User: Which surface of this MurR/RpiR family transcriptional regulator from Pseudomonadota does the nanobody cover?

Target: MPTKRSGPAATIPKNYEGIVNLITREYPNLSTGFQQIARFLTQNPNVVALESINAVAAKCQTHPSSLVRFAQNLGYSGFKQLQSVFQTRLATAAPRISRAHQRSRK

Starting nanobody: QVQLVESGGGLVQAGGSLRLSCAASRRSISDYTMAWFRQAPGKEREFVAKITPSFGVTTYGDSVKGRFTISRDKGKNTVYLQMDSLKPEDTAVYYCAARDLRYGSEDADAPDYWGQGTQVTVSS

Co-folded model of the target and the binder:
Amino acid sequence: MPTKRSGPAATIPKNYEGIVNLITREYPNLSTGFQQIARFLTQNPNVVALESINAVAAKCQTHPSSLVRFAQNLGYSGFKQLQSVFQTRLATAAPRISRAHQRSRK
Amino acid sequence: QVQLVESGGGLVQAGGSLRLSCAASRRSISDYTMAWFRQAPGKEREFVAKITPSFGVTTYGDSVKGRFTISRDKGKNTVYLQMDSLKPEDTAVYYCAARDLRYGSEDADAPDYWGQGTQVTVSS
Repeated sequence: MPTKRSGPAATIPKNYEGIVNLITREYPNLSTGFQQIARFLTQNPNVVALESINAVAAKCQTHPSSLVRFAQNLGYSGFKQLQSVFQTRLATAAPRISRAHQRSRK
Repeated sequence: QVQLVESGGGLVQAGGSLRLSCAASRRSISDYTMAWFRQAPGKEREFVAKITPSFGVTTYGDSVKGRFTISRDKGKNTVYLQMDSLKPEDTAVYYCAARDLRYGSEDADAPDYWGQGTQVTVSS
């Protein structure tokens, strides 16, 4: 029997879209716990970008160690590296409010 | 615990190719990040390649990137290292290793289990 995925191995996702693509590709083969994390990450990217691992884990109804393990399965060192990808997404997609905020107030 | 047995080492000419195998037993490779490390005489052990269990994400050491390919066959419970464009500097004992990801840790390169090693010698 061929494996569920017999194509070439994936590389570490470089951006949010790479994470979503890899999640979508492998979703049916993930454990129930990893499927729950995958759904949370795709449905709540701003929470992932901005909140602590403990807060994300609580909102995802999982343990922080499961978030670390998920990040490591994507090839990252841990949750912080995964989170940085989500932070870059937020910064790239954000409206230009940060530029207006930097204007001096008299 | 998982047991790991490497094979496929040997003598090869520079520019040649070799494929290493790591047969795992007692546990499924689907539970581990599987990796290859190497150690040349008088040098520290060097990370070569790894593949993660759920997403199959591969990572390579800078010295082998583009020349070596890690892969696995879950049905045979075996991990492979295809080594192309071999150089004398690749001469080393190559070790298969496994890291249990059930206890999330920021030290992603700390394997829990090791094979016995297989010698690769690249002649110029």

Reply: It covers a mostly helical patch. CDR2 lies against target L22, I23, F34, F70, N73 and L74 and the loop from A9 to I12, while CDR3 meets target R69 and Q72. Numbering runs sequentially along each chain, without an antibody scheme. All structures and binding effects here are computed, not measured.

User: What does T58A/R99Q/S105G do?

Reply: Binder T58 touches target A9 and hydrogen-bonds to A10, R99 grazes target Q72, and the S105 backbone bonds to Q72. Predicted affinity holds level, so the starting design remains the parent, the best so far. A58 keeps the backbone bond to target A10, while Q99 and G105 make little contact, suggesting the lost interactions matter little.

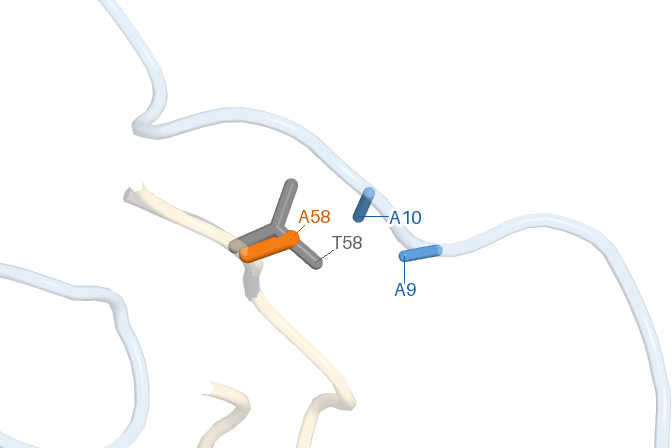
T58A beside target A9 and A10, with the old side chain gray, the new one orange and target residues blue. Only one of the repeated predictions is pictured each time, with dashes for its possible hydrogen bonds; the text counts only contacts that most of the models share.

User: And V57T/T59S/R102Y?

Reply: Binder V57 nestles among target T11, I12, L74 and G75; T59 and R102 skim target I12 and R69, respectively. Predicted affinity falls sharply. T57 adds bonds to the target backbone at N73 and L74, and Y102 meets R69, but binder S54 loses a bond to N73. Burying a hydroxyl at 57 may be costly, though no substitution is isolated.

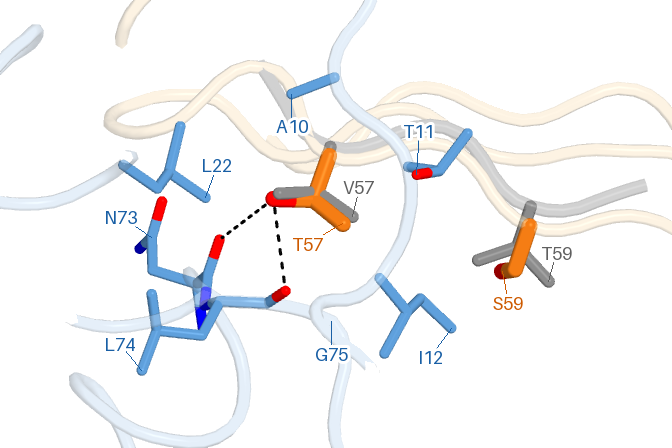
V57T/T59S near target T11, I12, N73 and L74.

User: What about S54V alone?

Reply: Binder S54 contacts target F34 and N73, bonding to N73 through both backbone and side chain. Predicted affinity is essentially unchanged, and the parent stays. Valine loses only the side-chain bond, and binder E106 gains contact with target G78. The hydroxyl seems dispensable.

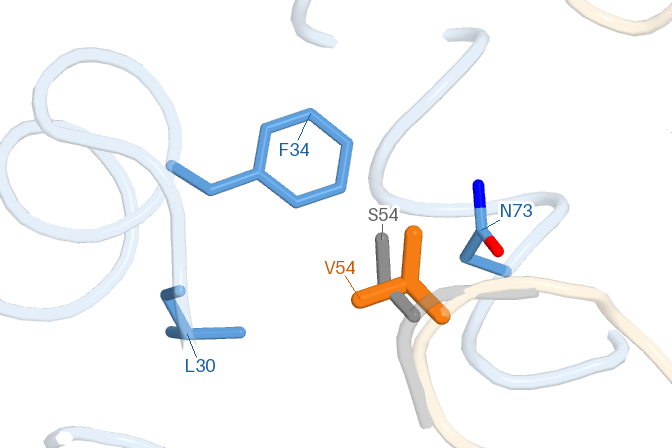
S54V beside target L30, F34 and N73.

User: How does F55Y/G104P fare?

Reply: Binder F55 fills a pocket of target L22, I23, E26, L30, F70, N73 and L74, and G104 brushes target V68 and Q72. There is a large fall in predicted affinity. The candidate cannot be placed reliably, so contacts offer no explanation. The hydroxyl might suit this largely nonpolar pocket poorly, or proline might distort CDR3.

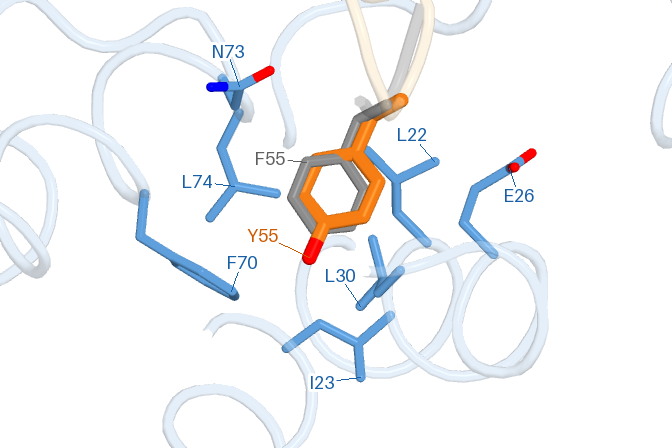
F55Y laid onto the parent's pose, among target L22, I23, E26 and F70.

User: What happens with D107G?

Reply: Binder D107, in CDR3, has no lasting target contact. Predicted affinity rises, and this candidate becomes the parent. G107 forms a backbone-to-backbone hydrogen bond with target S77, probably because glycine permits a conformation that other residues resist.

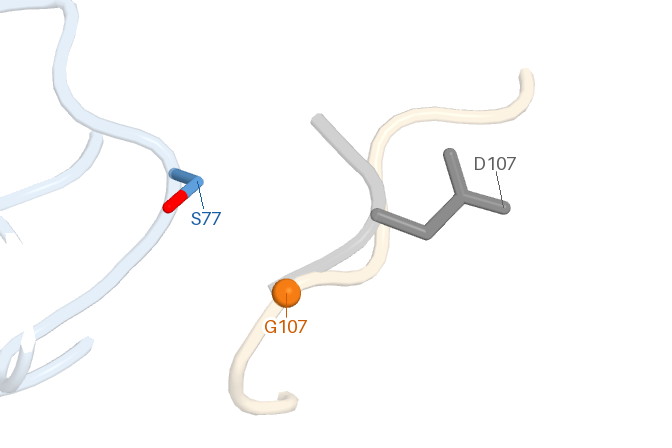
D107G beside target S77, with the old binder laid onto the new pose.

User: And S54Y?

Reply: Binder S54 still sits against target F34 and N73. With tyrosine, predicted affinity falls. Y54 keeps both neighbors and loses the side-chain bond to N73. Valine loses that bond harmlessly, so the ring's bulk is the likelier problem.

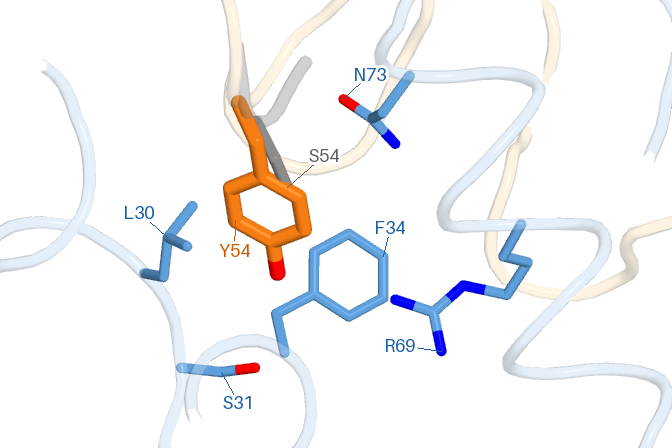
S54Y near target L30, F34, R69 and N73.

User: What of S54M/F55L/G56L?

Reply: Binder S54 contacts target F34 and N73, F55 occupies the pocket, and G56 grazes target A10. Predicted affinity falls steeply. M54 reaches target L30 and L56 bonds to the A10 backbone, but L55 loses target I23 and F70. An underfilled pocket is plausible, although all three substitutions could contribute.

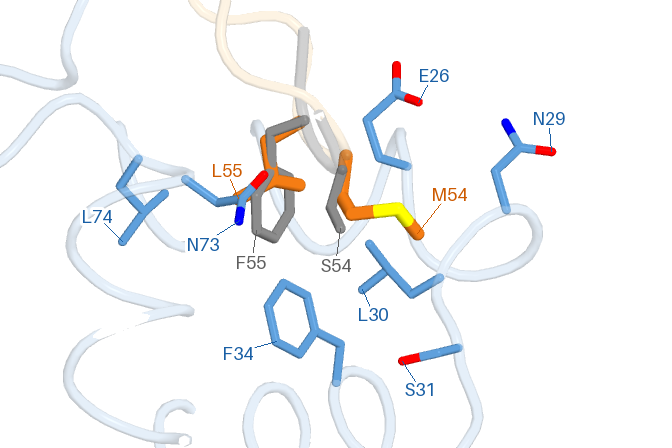
S54M/F55L among target E26, L30, F34 and L74.

User: How about T52N/V57Y?

Reply: Binder T52 touches target N73 and bonds to its backbone, while V57 lies by target I12 and L74. Predicted affinity falls far below the parent's, and no dependable binding geometry emerges. Tyrosine may be too large for valine's niche, but T52N cannot be cleared.

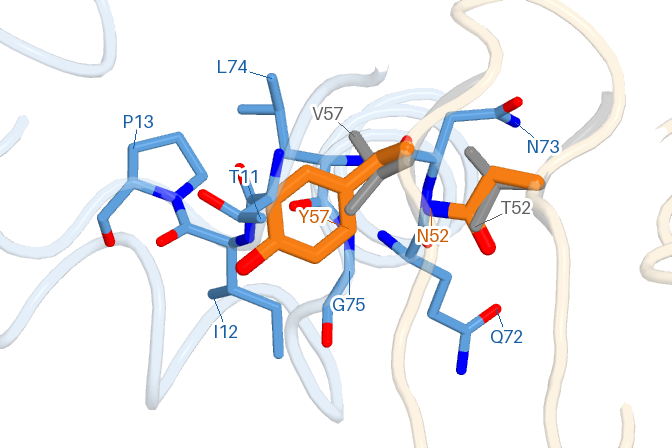
T52N/V57Y laid onto the parent's pose, near target I12, N73 and L74.

User: And V57L/E106N?

Reply: Binder V57 occupies that same niche; E106 rests against target G78 and bonds to the backbone of F79 and K80. Here predicted affinity falls heavily, with the binder's placement uncertain. Leucine may crowd the niche, or the shorter, neutral asparagine may fail to replace glutamate's bonds.

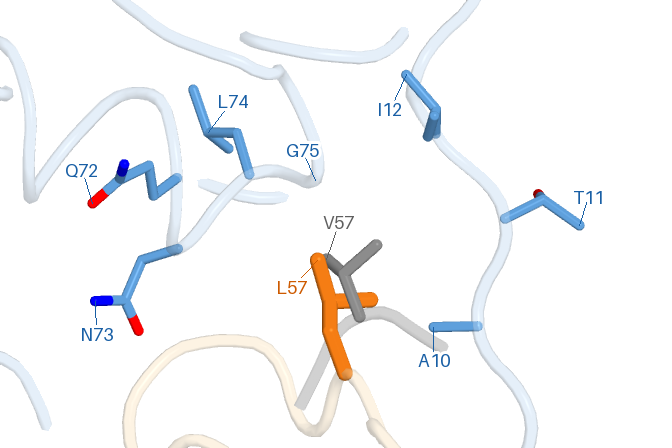
V57L near target T11, I12, L74 and G75.

User: What does F55L/G107E do?

Reply: Binder F55 fills the pocket, and G107 bonds to target S77. Predicted affinity falls. L55 gains a backbone bond to target N73 but loses L22, I23 and F70. Binder E107 lets go of S77, and S54 loses contacts with N73. Both the smaller pocket residue and the loss of glycine may cost something.

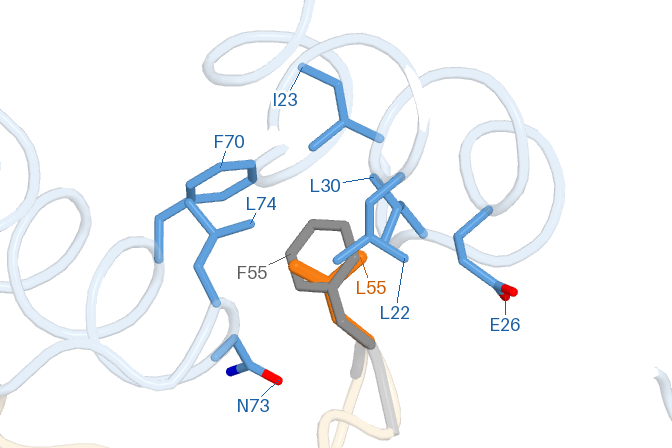
F55L among target L22, I23, L30 and F70.

User: What about S54V/S105V?

Reply: Binder S54 meets target F34 and N73, and the S105 backbone bonds to target Q72. The pair brings a rise in predicted affinity and is carried forward. Both valines keep the backbone bonds, and no new contact explains the gain. S54V alone is neutral in an earlier parent, which hints at S105V or the combination.

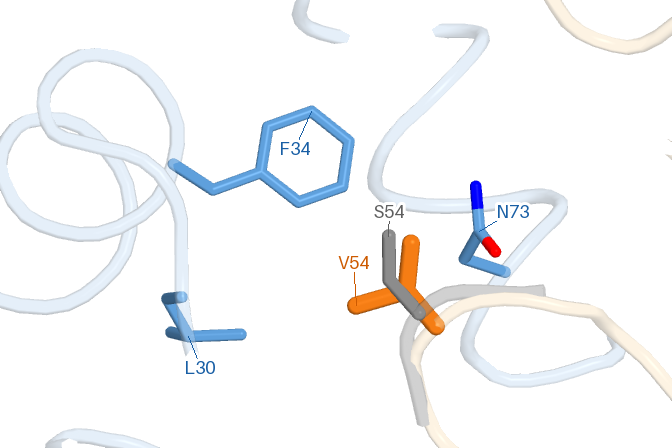
S54V with target L30, F34 and N73.

User: And T33I?

Reply: Binder T33, in CDR1, makes no consistent target contact. Predicted affinity hardly moves, so the parent stays. I33 also remains off the target, which probably explains this, though binder L101 gains contact with target Q72.

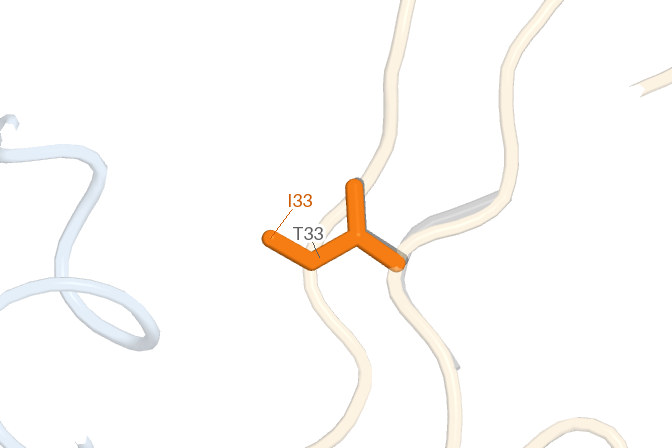
T33I, with no target residue close enough to draw.

User: How does G107S fare?

Reply: Binder G107 holds the backbone bond to target S77. Predicted affinity falls with serine. That bond disappears, and new contacts from binder L101 and E106 to target Q72 and V68 apparently do not compensate. Aspartate, glutamate and serine all lack the bond, suggesting it needs glycine.

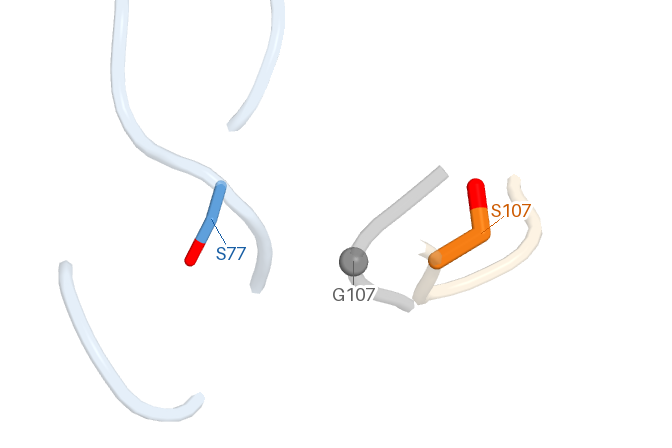
G107S beside target S77.

User: What of F55Q/V57L/T58A?

Reply: Binder F55 and V57 cover the nonpolar patch around target L74, and T58 bonds to target A10. The fall in predicted affinity is large, and the complex has no trustworthy arrangement. Polar glutamine in the pocket and a larger residue at 57 are reasonable suspects.

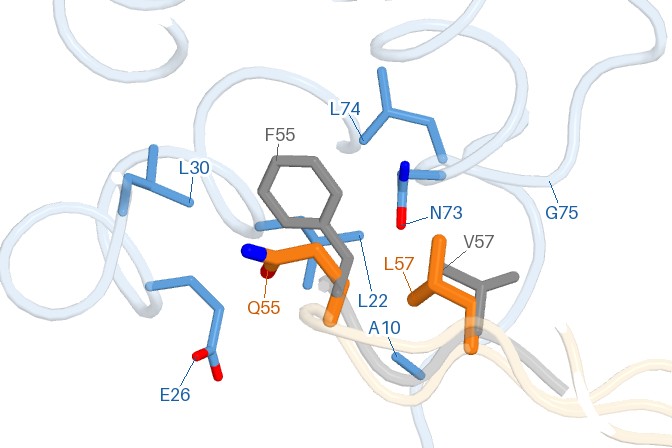
F55Q/V57L laid onto the parent's pose, near target L22, L30 and L74.

User: And G56V/Y103S/G104A?

Reply: All three touch the target lightly: G56 at A10, Y103 at R69, and G104 at S65, V68, R69 and Q72. Predicted affinity stays about level, leaving the parent in place. V56 meets target A9 and bonds to A10, A104 rests on V68 and R69, and binder L101 reaches R69, while S103 loses contact. Gains and losses may cancel.

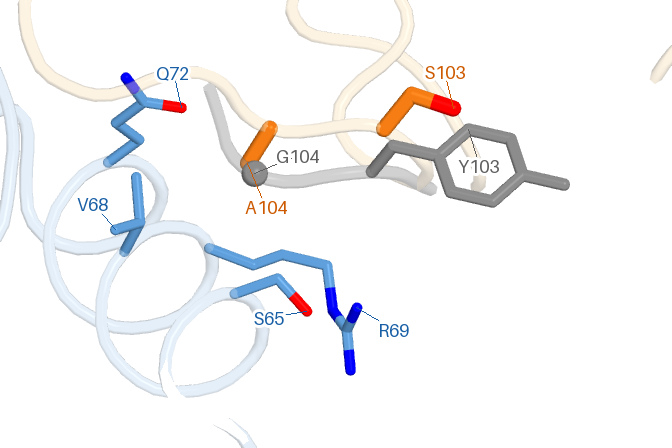
Y103S/G104A near target S65, V68, R69 and Q72.

User: What does T58A do alone?

Reply: Binder T58 bonds to the target A10 backbone through both its backbone and its hydroxyl. Predicted affinity is much the same, and the parent stays. A58 retains the backbone bond, while binder G56 and V57 gain contacts with A10, perhaps making up for the hydroxyl.

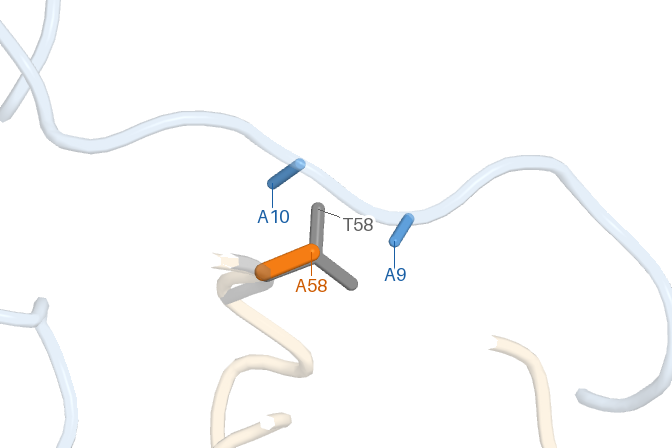
T58A beside target A9 and A10.

User: How about L101F?

Reply: In this parent, binder L101 only skims target R69, Q72 and N73. Predicted affinity shows no real change, so leucine is kept. F101 leans on target N73, apparently to little benefit on this polar surface.

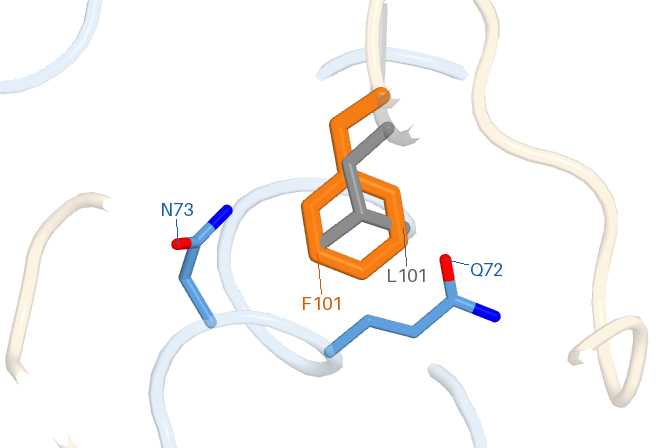
L101F beside target Q72 and N73.

User: And T33I/G56S/G104A?

Reply: Binder T33 lacks a stable contact, G56 grazes target A10, and G104 brushes the target helix around V68. Predicted affinity rises, making this the parent. I33 just reaches target Q72, S56 bonds backbone to backbone with A10, and A104 settles against V68 and R69; binder L101 also meets R69. Small gains may add up, but T33I alone and G104A in other company are neutral, so none earns sole credit.

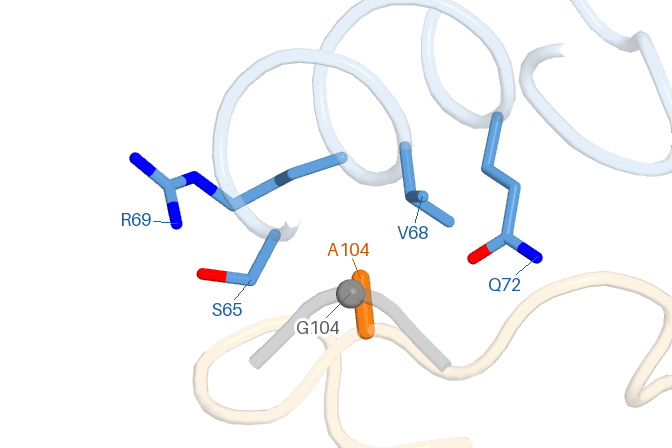
G104A near target S65, V68, R69 and Q72.

User: What happens with T52Q?

Reply: Binder T52 touches target N73 and bonds to its backbone. Predicted affinity falls. Q52 contacts target N73 and G75 but bonds to the Q72 backbone instead, suggesting that the shorter threonine fits this spacing better.

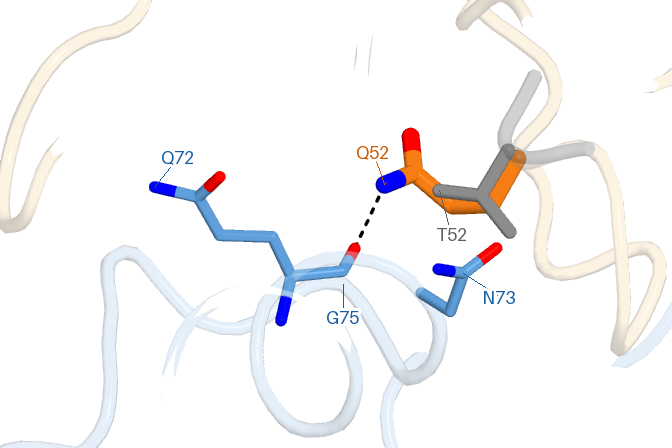
T52Q near target Q72, N73 and G75.

User: Which design is best overall?

Reply: The one carrying T33I/S54V/G56S/G104A/S105V/D107G, whose predicted affinity is far above the start's and whose interface is modelled with confidence.

Final nanobody: QVQLVESGGGLVQAGGSLRLSCAASRRSISDYIMAWFRQAPGKEREFVAKITPVFSVTTYGDSVKGRFTISRDKGKNTVYLQMDSLKPEDTAVYYCAARDLRYAVEGADAPDYWGQGTQVTVSS

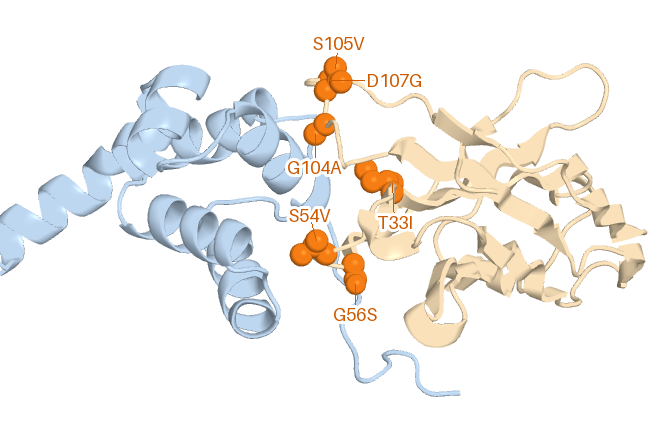
The final complex, with the target pale blue, the binder pale orange and side chains that differ from the start as orange spheres.

User: What does this target want from a binder?

Reply: In CDR2, the predictions favor phenylalanine at 55 for the pocket lined by target L22, I23 and F70, and compact, nonpolar valine at 57 against target I12 and L74, though both are only varied alongside other substitutions. Threonine at 52 and a small residue at 54 suit target N73, while binder 56 and 58 hold target A10 largely through backbone bonds.

In CDR3, they favor glycine at 107 for the bond to target S77. The best model also places binder A104 against target V68 and R69, the V105 backbone at Q72, and E106 at the backbone of F79 and K80.

The predictions argue against smaller or more polar residues at binder 55, larger or polar ones at 57, glutamine at 52, a bulky ring at 54 and a side chain at 107.